Engineer: Which surface of the target does the binder cover?

Analyst: The target is an SH3 domain-containing protein from Nonomuraea, possibly just one domain of it. The binder, a nanobody, covers a patch of strands and loops where aromatic side chains lie among charged ones. The structures and changes in binding discussed here are all predictions, not measurements.

Engineer: The target sequence is: MKTFQTLAAAAVITAAAFAGAPAANAATTSELGCPRPRVANVDTGYVTMVGSFNLKAGPYAGGRCAVITRLAKGTVLYVHCWVLNSYRTPWAYARVKGTGTHGWMSVDNVRYGKNLNFLKCPGSEL

The starting nanobody is: QVQLQESGGGLVQAGGSLRLSCVASGRIFGDFVPVWFRQAPGKERKFVAAIDDGGTGYAESVKGRFTISRDNAKNTVHLQMNSLKPEDTAVYYCHSSDSETGEAYWGKGTQVTVSS

Folding the sequences together gives this model.
């Protein structure tokens, strides 16, 4: 007979050992999440997309923040405010012209019109 | 009312350096976040650099070559531009805004021309 009740205990020990070690990955991902600073519509300026890029749910590239939609070159965005994110890269919170859709766009992906106020978001600490 | 005056532009060979300055006068020291923009011929303005209480931020195209700094005692902002390329040719504008009134302030600009 398989008197491997110790094997079942060994499997539990193996699972417990790995559970402890992978917790470091969980701390990294939970701390990096998609932080969203408090925003306000304090800017009266607009920007124009210089290429096709994703409008983001927060001021971070990559998988940290969900994609709201992809914007085409030439799309106009009414800027509400901007931040420097925790990587010190500049992002604008804006509304897509002709829609109710809001989101974050890297300022590297846009060019600015001459009526730009460029006001910081009130909750710009990240 | 706030006035911004840029200086330090000029003609420089590729690989060279220039230091731009922007002197502010008037009441600008509340939410003072100085920003440099540039406008190449026939193009709209683009962000270059900013400095706030948390430090500095840069457009990707200038990271590692340009450094923004400020001297609050002199109400002055600087842009040190190193390793200049022909694509850096533009009018450079100093910018600030007043968060209370929503007004934007722009300098008249200073021309930077980088020859190949």
């Amino acid at each position: 007979m398989k008197t491997f009740q110790t094997l079942a205990a060994a499997a539990v020990i193996t699972a417990a050992a790995f559970a402890g070690a992978p917790a470091a990955n969980a701390a990294t991902t939970s701390e990096l999440g998609c932080p969203r600073p408090r925003v306000a519509n304090v800017d009266t300026g607009y920007v124009t997309m210089v290429g096709s890029f994703n409008l983001k749910a927060g001021p971070y590239a990559g998988g940290r923040c969900a994609v709201i939609t992809r914007l085409a070159k030439g799309t106009v965005l009414y800027v509400h405010c901007w931040v420097l994110n925790s990587y010190r890269t500049p992002w604008a919170y804006a509304r897509v012209k002709g829609t109710g859709t809001h989101g974050w766009m890297s300022v590297d992906n846009v060019r600015y019109g001459k009526n730009l106020n460029f006001l910081k978001c009130p909750g710009s600490e990240l | 009312q706030v006035q911004l005056q840029e200086s330090g532009g000029g003609l420089v060979q590729a690989g060279g350096s220039l230091r731009l300055s922007c002197v502010a006068s008037g009441r600008i020291f509340g939410d003072f976040v100085p920003v440099w923009f540039r406008q190449a011929p026939g193009k709209e303005r683009k962000f270059v650099a900013a400095i706030d209480d948390g430090g500095t931020g840069y457009a990707e195209s200038v990271k590692g070559r340009f450094t923004i700094s400020r001297d609050n005692a002199k109400n002055t902002v600087h842009l040190q531009m190193n390793s200049l390329k022909p694509e850096d040719t533009a009018v450079y504008y100093c910018h600030s805004s007043d968060s209370e009134t929503g007004e934007a302030y722009w300098g008249k600009g200073t021309q930077v021309t980088v020859s190949s």

With each chain numbered sequentially, not by an antibody scheme, how do they meet?

Analyst: The binder's Val33, Val35, Phe37, Phe47 and His95 pack against a patch that includes the target's Trp82, Pro90, Tyr112 and Phe118. The binder's Asp52 forms salt bridges with the target's Arg88 and Lys120, and its Glu44 forms one with Arg111. Each step is compared with the parent, the best design so far.

Engineer: What does the mutation D52N, in CDR2, do?

Analyst: The modelled interface deteriorates sharply. The binder's Asp52 pairs with the target's Arg88 and Lys120, whereas the variant has no reliable pose. Asparagine is similar in size but neutral, so the negative charge probably matters.

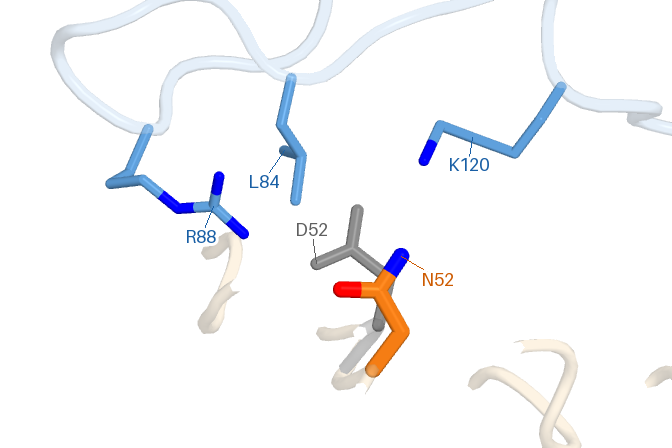
D52N laid onto the parent's pose near the target's Leu84, Arg88 and Lys120, with the old side chain gray, the new one orange and target residues blue. In every panel, a dashed line is a polar contact in that particular model; the discussion ignores those that don't recur across predictions.

Engineer: And A50G, in the same loop?

Analyst: It is predicted to be strongly deleterious. The binder's Ala50 only grazes the target's Trp82, yet with glycine no dependable complex emerges. So light a contact hardly explains this, though glycine may loosen the backbone.

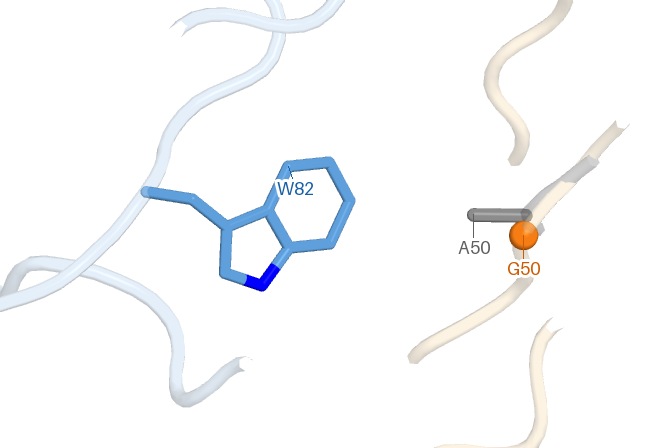
A50G beside the target's Trp82.

Engineer: How about A50K, G55E, G57D and D98M together?

Analyst: That variant scores far below the parent, and its placement is uncertain. In the parent's CDR2, Ala50 and Gly57 skim the target, and Gly55 has a backbone hydrogen bond with the target's Arg88. Asp98, in CDR3, has no steady contact. Larger, charged groups may crowd the CDR2 face, but no single mutation can be blamed.

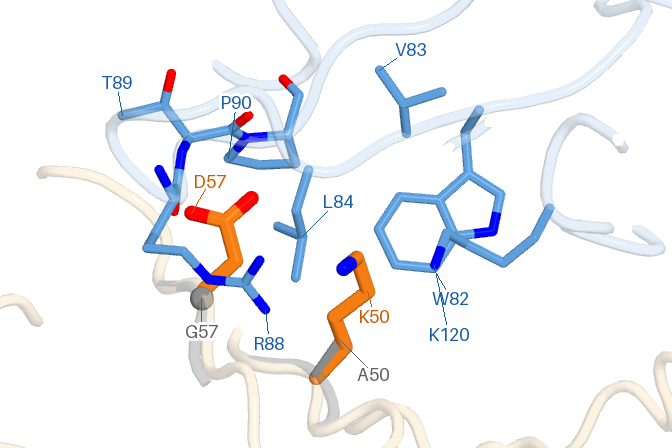
G57D and A50K laid onto the parent's pose, near target residues including Trp82, Leu84 and Arg88.

Engineer: What happens with V33L, G54L, G57R and S97T?

Analyst: The modelled interaction gets much weaker, leaving no trustworthy pose. The binder's Val33, in CDR1, originally packs against the target's Trp82 and Lys120, while the other positions make glancing contacts. Every replacement adds bulk, and Arg57 might also repel the target's Arg88, but these effects cannot be separated.

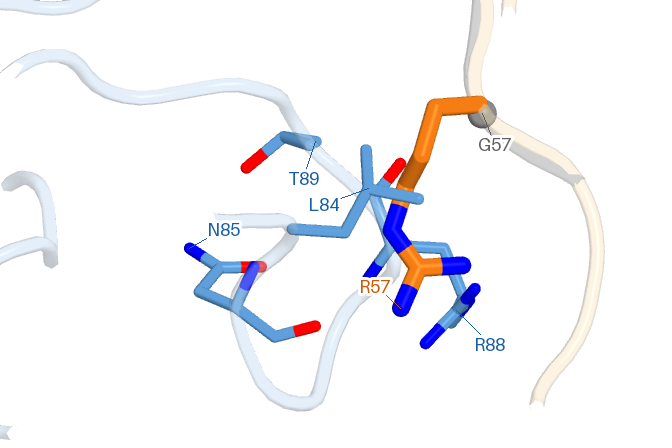
G57R laid onto the parent's pose, near the target's Leu84, Asn85, Arg88 and Thr89.

Engineer: What about A59L alone?

Analyst: It scores well below the parent. At this CDR2 position, alanine and leucine alike only brush the target's Asp108, so the contacts leave the large drop unexplained.

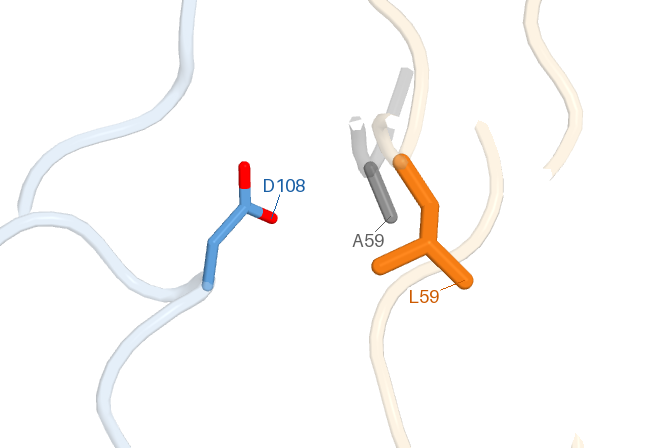
A59L beside the target's Asp108.

Engineer: How does V33E fare?

Analyst: It is predicted to be deleterious. The binder's Glu33 trades valine's packing on the target's Trp82 and Lys120 for a salt bridge with Lys120. Elsewhere, the binder's Phe47 gains a backbone hydrogen bond with Tyr112, while its Glu44 loses the salt bridge with Arg111. The new charge pair apparently fails to repay the losses, perhaps because a carboxylate is a poor neighbor for the tryptophan ring.

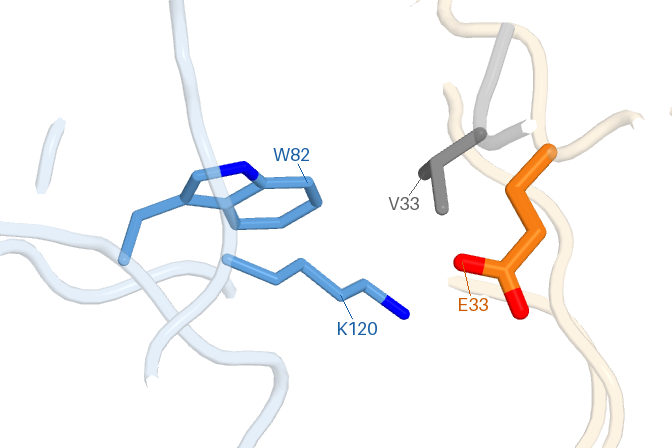
V33E with the target's Trp82 and Lys120.

Engineer: And D52W?

Analyst: The modelled interface deteriorates badly, with no convincing pose. Tryptophan cannot reproduce the salt bridges from the binder's Asp52 to the target's Arg88 and Lys120. Aromatic rings can stack against positive groups, but that seems no substitute here.

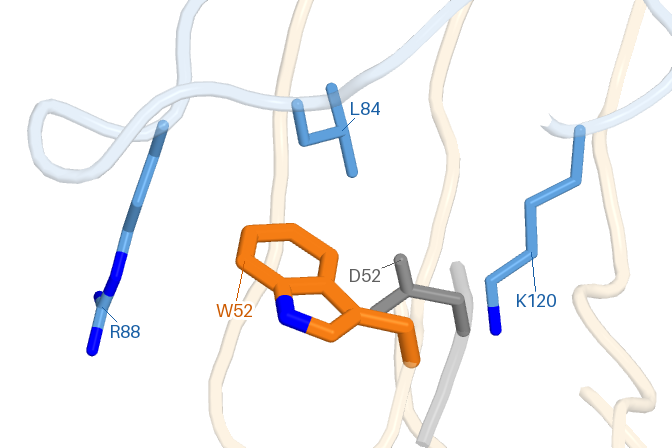
D52W with the target's Leu84, Arg88 and Lys120.

Engineer: What does G57Y do?

Analyst: This mutation is predicted to be highly deleterious. The binder's Gly57 lies lightly against the target's Leu84 and Arg88, and the tyrosine variant cannot be placed reliably. There may be little room for a side chain, which would also fit both earlier combinations that enlarge this position.

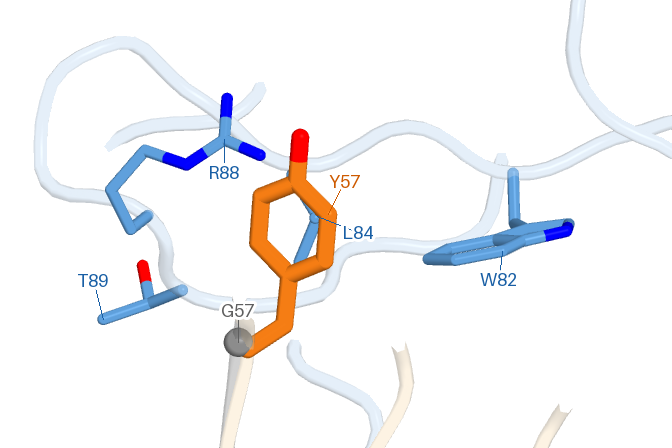
G57Y laid onto the parent's pose, near the target's Trp82, Leu84, Arg88 and Thr89.

Engineer: How about G102N, in CDR3?

Analyst: The modelled interface improves, and this variant becomes the parent. The binder's Gly102 only skims the target's Leu119, whereas Asn102 packs against Val42, so a side chain seems to reach unused surface. The binder's Lys46 also gains a hydrogen bond to the backbone of Val110, and its Phe47 a backbone hydrogen bond with Tyr112. Its Asp52 loses the salt bridge with Lys120 but keeps the one with Arg88.

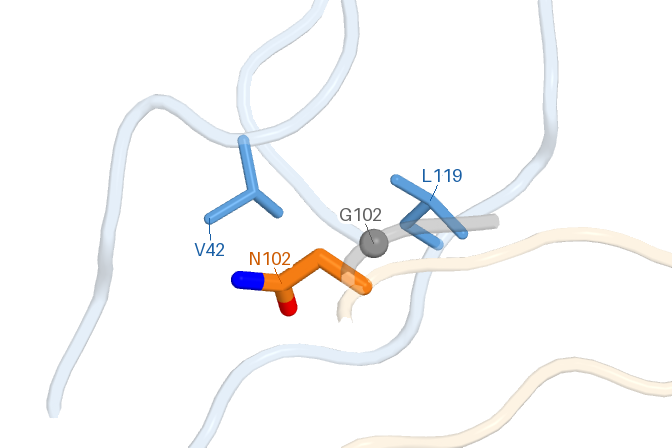
G102N near the target's Val42 and Leu119, with the old binder laid onto the new pose.

Engineer: What does D52W do on this parent?

Analyst: It scores far below the parent, again without a credible pose. Here the binder's Asp52 has only the target's Arg88 as a salt-bridge partner, which suggests that this pairing is worth keeping in itself, although tryptophan's bulk could also interfere.

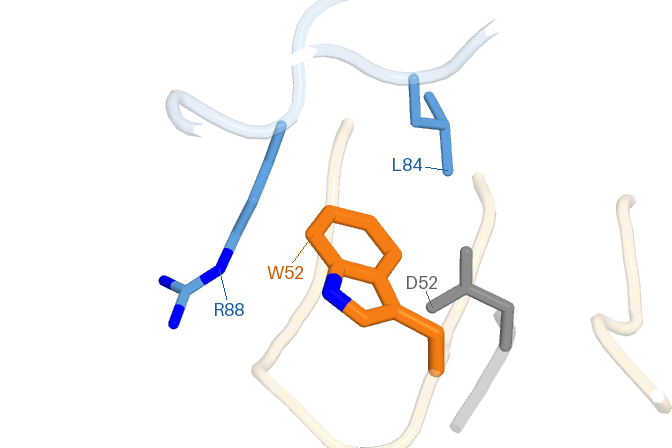
D52W with the target's Leu84 and Arg88.

Engineer: And V33Y, V35Y, G54S and N102Q together?

Analyst: The modelled interaction gets far weaker, and the binder's position becomes uncertain. In the parent, Val33 and Val35 both rest on the target's Trp82, with Val35 also against Phe118. Gly54 grazes the target's Arg88, and Asn102 packs on Val42. Tyrosines might overfill the space beside those target rings, but the combination isolates no cause.

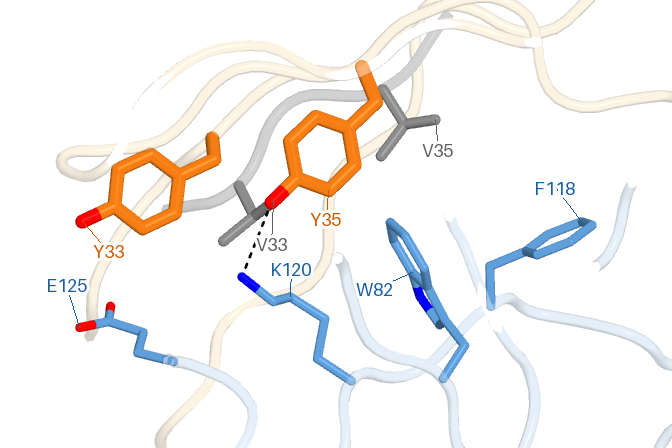
V35Y and V33Y with the target's Trp82, Phe118, Lys120 and Glu125.

Engineer: What comes of A50F, T56W, G57R and H95Y?

Analyst: The set is predicted to be severely deleterious and yields no firm pose. In the parent, His95 of CDR3 packs on the target's Phe118 and hydrogen bonds to its backbone, while the binder's Thr56 has a backbone hydrogen bond with Arg88. The binder's Ala50 and Gly57 lie close to the target's Leu84. All the replacements are larger, so crowding is plausible, wherever it arises.

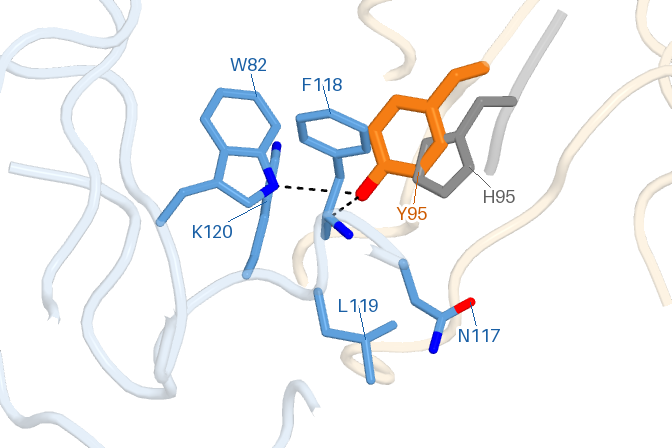
H95Y among target residues including Trp82, Asn117 and Phe118.

Engineer: How does S97D compare?

Analyst: The modelled interface deteriorates. The binder's Ser97, in CDR3, only brushes the target's Phe118, Leu119 and Lys120, whereas Asp97 packs on Leu119 and hydrogen bonds to the backbone of Lys120. However, the binder's Phe47 loses its packing on Tyr112. That loss, or the cost of partly burying a charge, may outweigh the local gains.

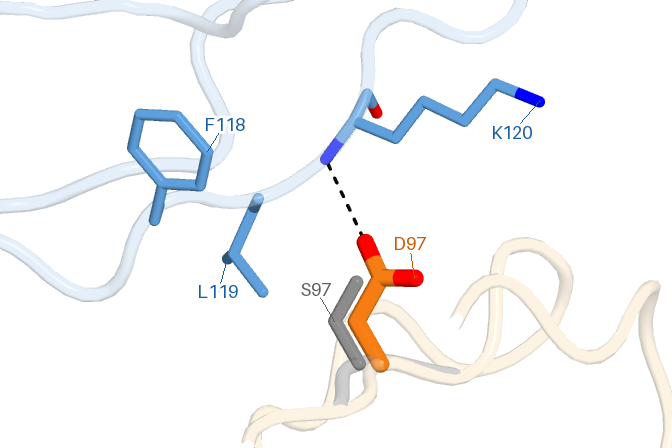
S97D with the target's Phe118, Leu119 and Lys120.

Engineer: And its neighbor, D98N?

Analyst: This one scores above the parent and is carried forward. The binder's Asp98 has no steady contact and Asn98 only grazes the target's Leu119, so the effect is probably indirect. The binder's Asp52 now packs against Leu84 and Lys120. Its Lys46 switches its hydrogen bond from the backbone of Val110 to that of Asp108, and its Phe47 loses both packing and hydrogen bonding with Tyr112. Removing a charge may let the binder settle differently.

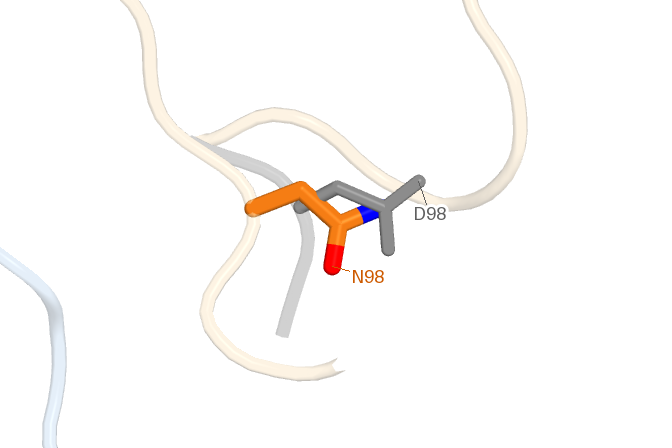
D98N, with no target residue close enough to be drawn.

Engineer: What about V35L, A50Y, D52E and S99P?

Analyst: The modelled interaction gets much weaker, and no pose is dependable. In this parent, Asp52 again forms salt bridges with the target's Arg88 and Lys120, and Ser99 hydrogen bonds to the backbone of Lys120. Glutamate keeps the charge but reaches farther, and proline cannot donate a hydrogen bond. The binder's Leu35 and Tyr50 also add bulk near the target's Trp82. Any of these could contribute.

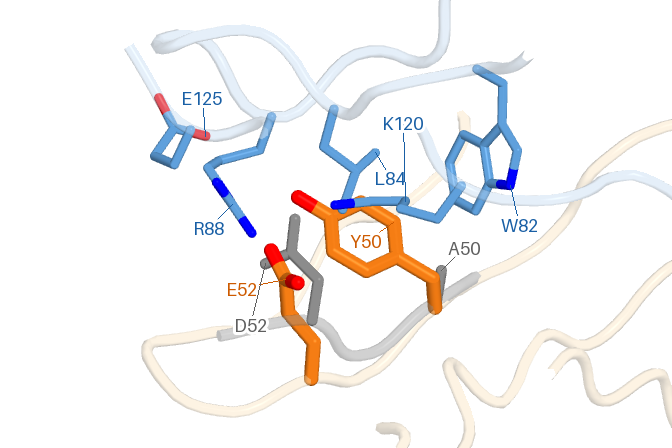
D52E and A50Y laid onto the parent's pose, near target residues including Trp82, Arg88 and Lys120.

Engineer: What happens with I28T, F29I, D53N and N102Q?

Analyst: The combination is predicted to be beneficial and becomes the parent. Binder positions 28 and 29, in CDR1, have no steady contact before or after. Asp53 has none either, but Asn53 packs against the target's Glu125, perhaps because the neutral amide escapes repulsion. In the outgoing parent Asn102 packs on the target's Leu119, while the longer Gln102 reaches both Leu119 and Val42. No mutation earns the credit alone, but Gln102 is evidently tolerable here, despite appearing in an earlier set that scores poorly.

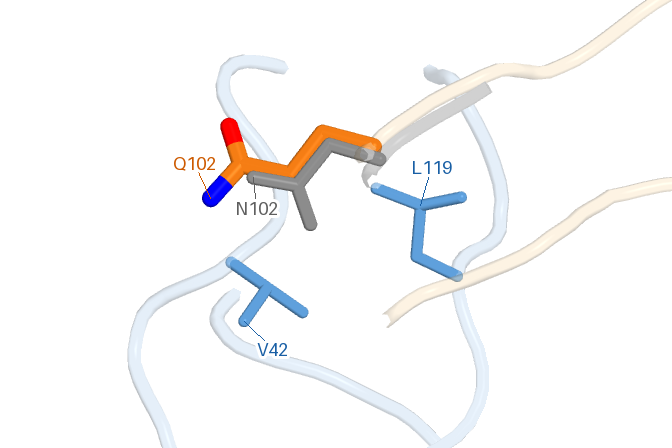
N102Q with the target's Val42 and Leu119.

Engineer: And N53D, T56D, S97I and A104M?

Analyst: That variant scores far below the parent and lacks a reliable pose. The binder's Asp53 restores a negative charge where Asn53 meets the target's Glu125, and Asp56 adds one where Thr56 bonds to Arg88 through its backbone. Ile97 and Met104 enlarge small binder residues beside the target's Asn117. Repulsion and crowding are both possible.

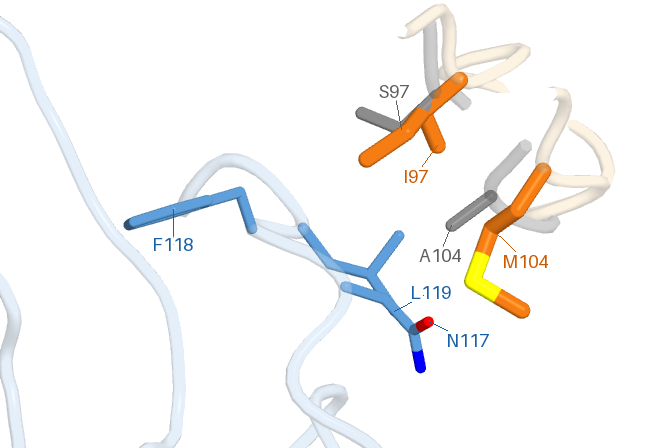
S97I and A104M with the target's Asn117, Phe118 and Leu119.

Engineer: Which design is best overall?

Analyst: The one carrying I28T, F29I, D53N, D98N and Gln102, reached through G102N and then N102Q. It scores far above the start, with a confidently predicted interface.

Its sequence is: QVQLQESGGGLVQAGGSLRLSCVASGRTIGDFVPVWFRQAPGKERKFVAAIDNGGTGYAESVKGRFTISRDNAKNTVHLQMNSLKPEDTAVYYCHSSNSETQEAYWGKGTQVTVSS

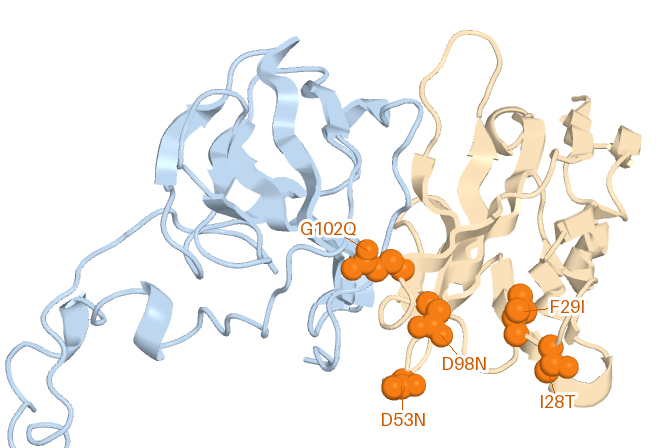
The final complex, with the target pale blue, the binder pale orange and side chains that differ from the start as orange spheres.

Engineer: So what does this target want from a binder?

Analyst: The predictions favor a hydrophobic center, with the binder's Val35, Phe37, Phe47 and His95 covering the target's Trp82, Pro90, Tyr112 and Phe118. They favor aspartate at binder position 52, facing Arg88 and Lys120, with backbone hydrogen bonds from positions 55 and 56 also holding Arg88. In CDR3, His95 and Ser99 bond to the target's backbone, and an amide side chain at 102 reaches Val42 and Leu119. Neutral asparagine is preferred to aspartate at 98, and possibly at 53, beside the target's Glu125.

They disfavor neutralizing Asp52, swapping Ala50 for glycine, putting bulky side chains at binder positions 57 or 59, and adding acids at 33 or 97, even where those acids make a new contact.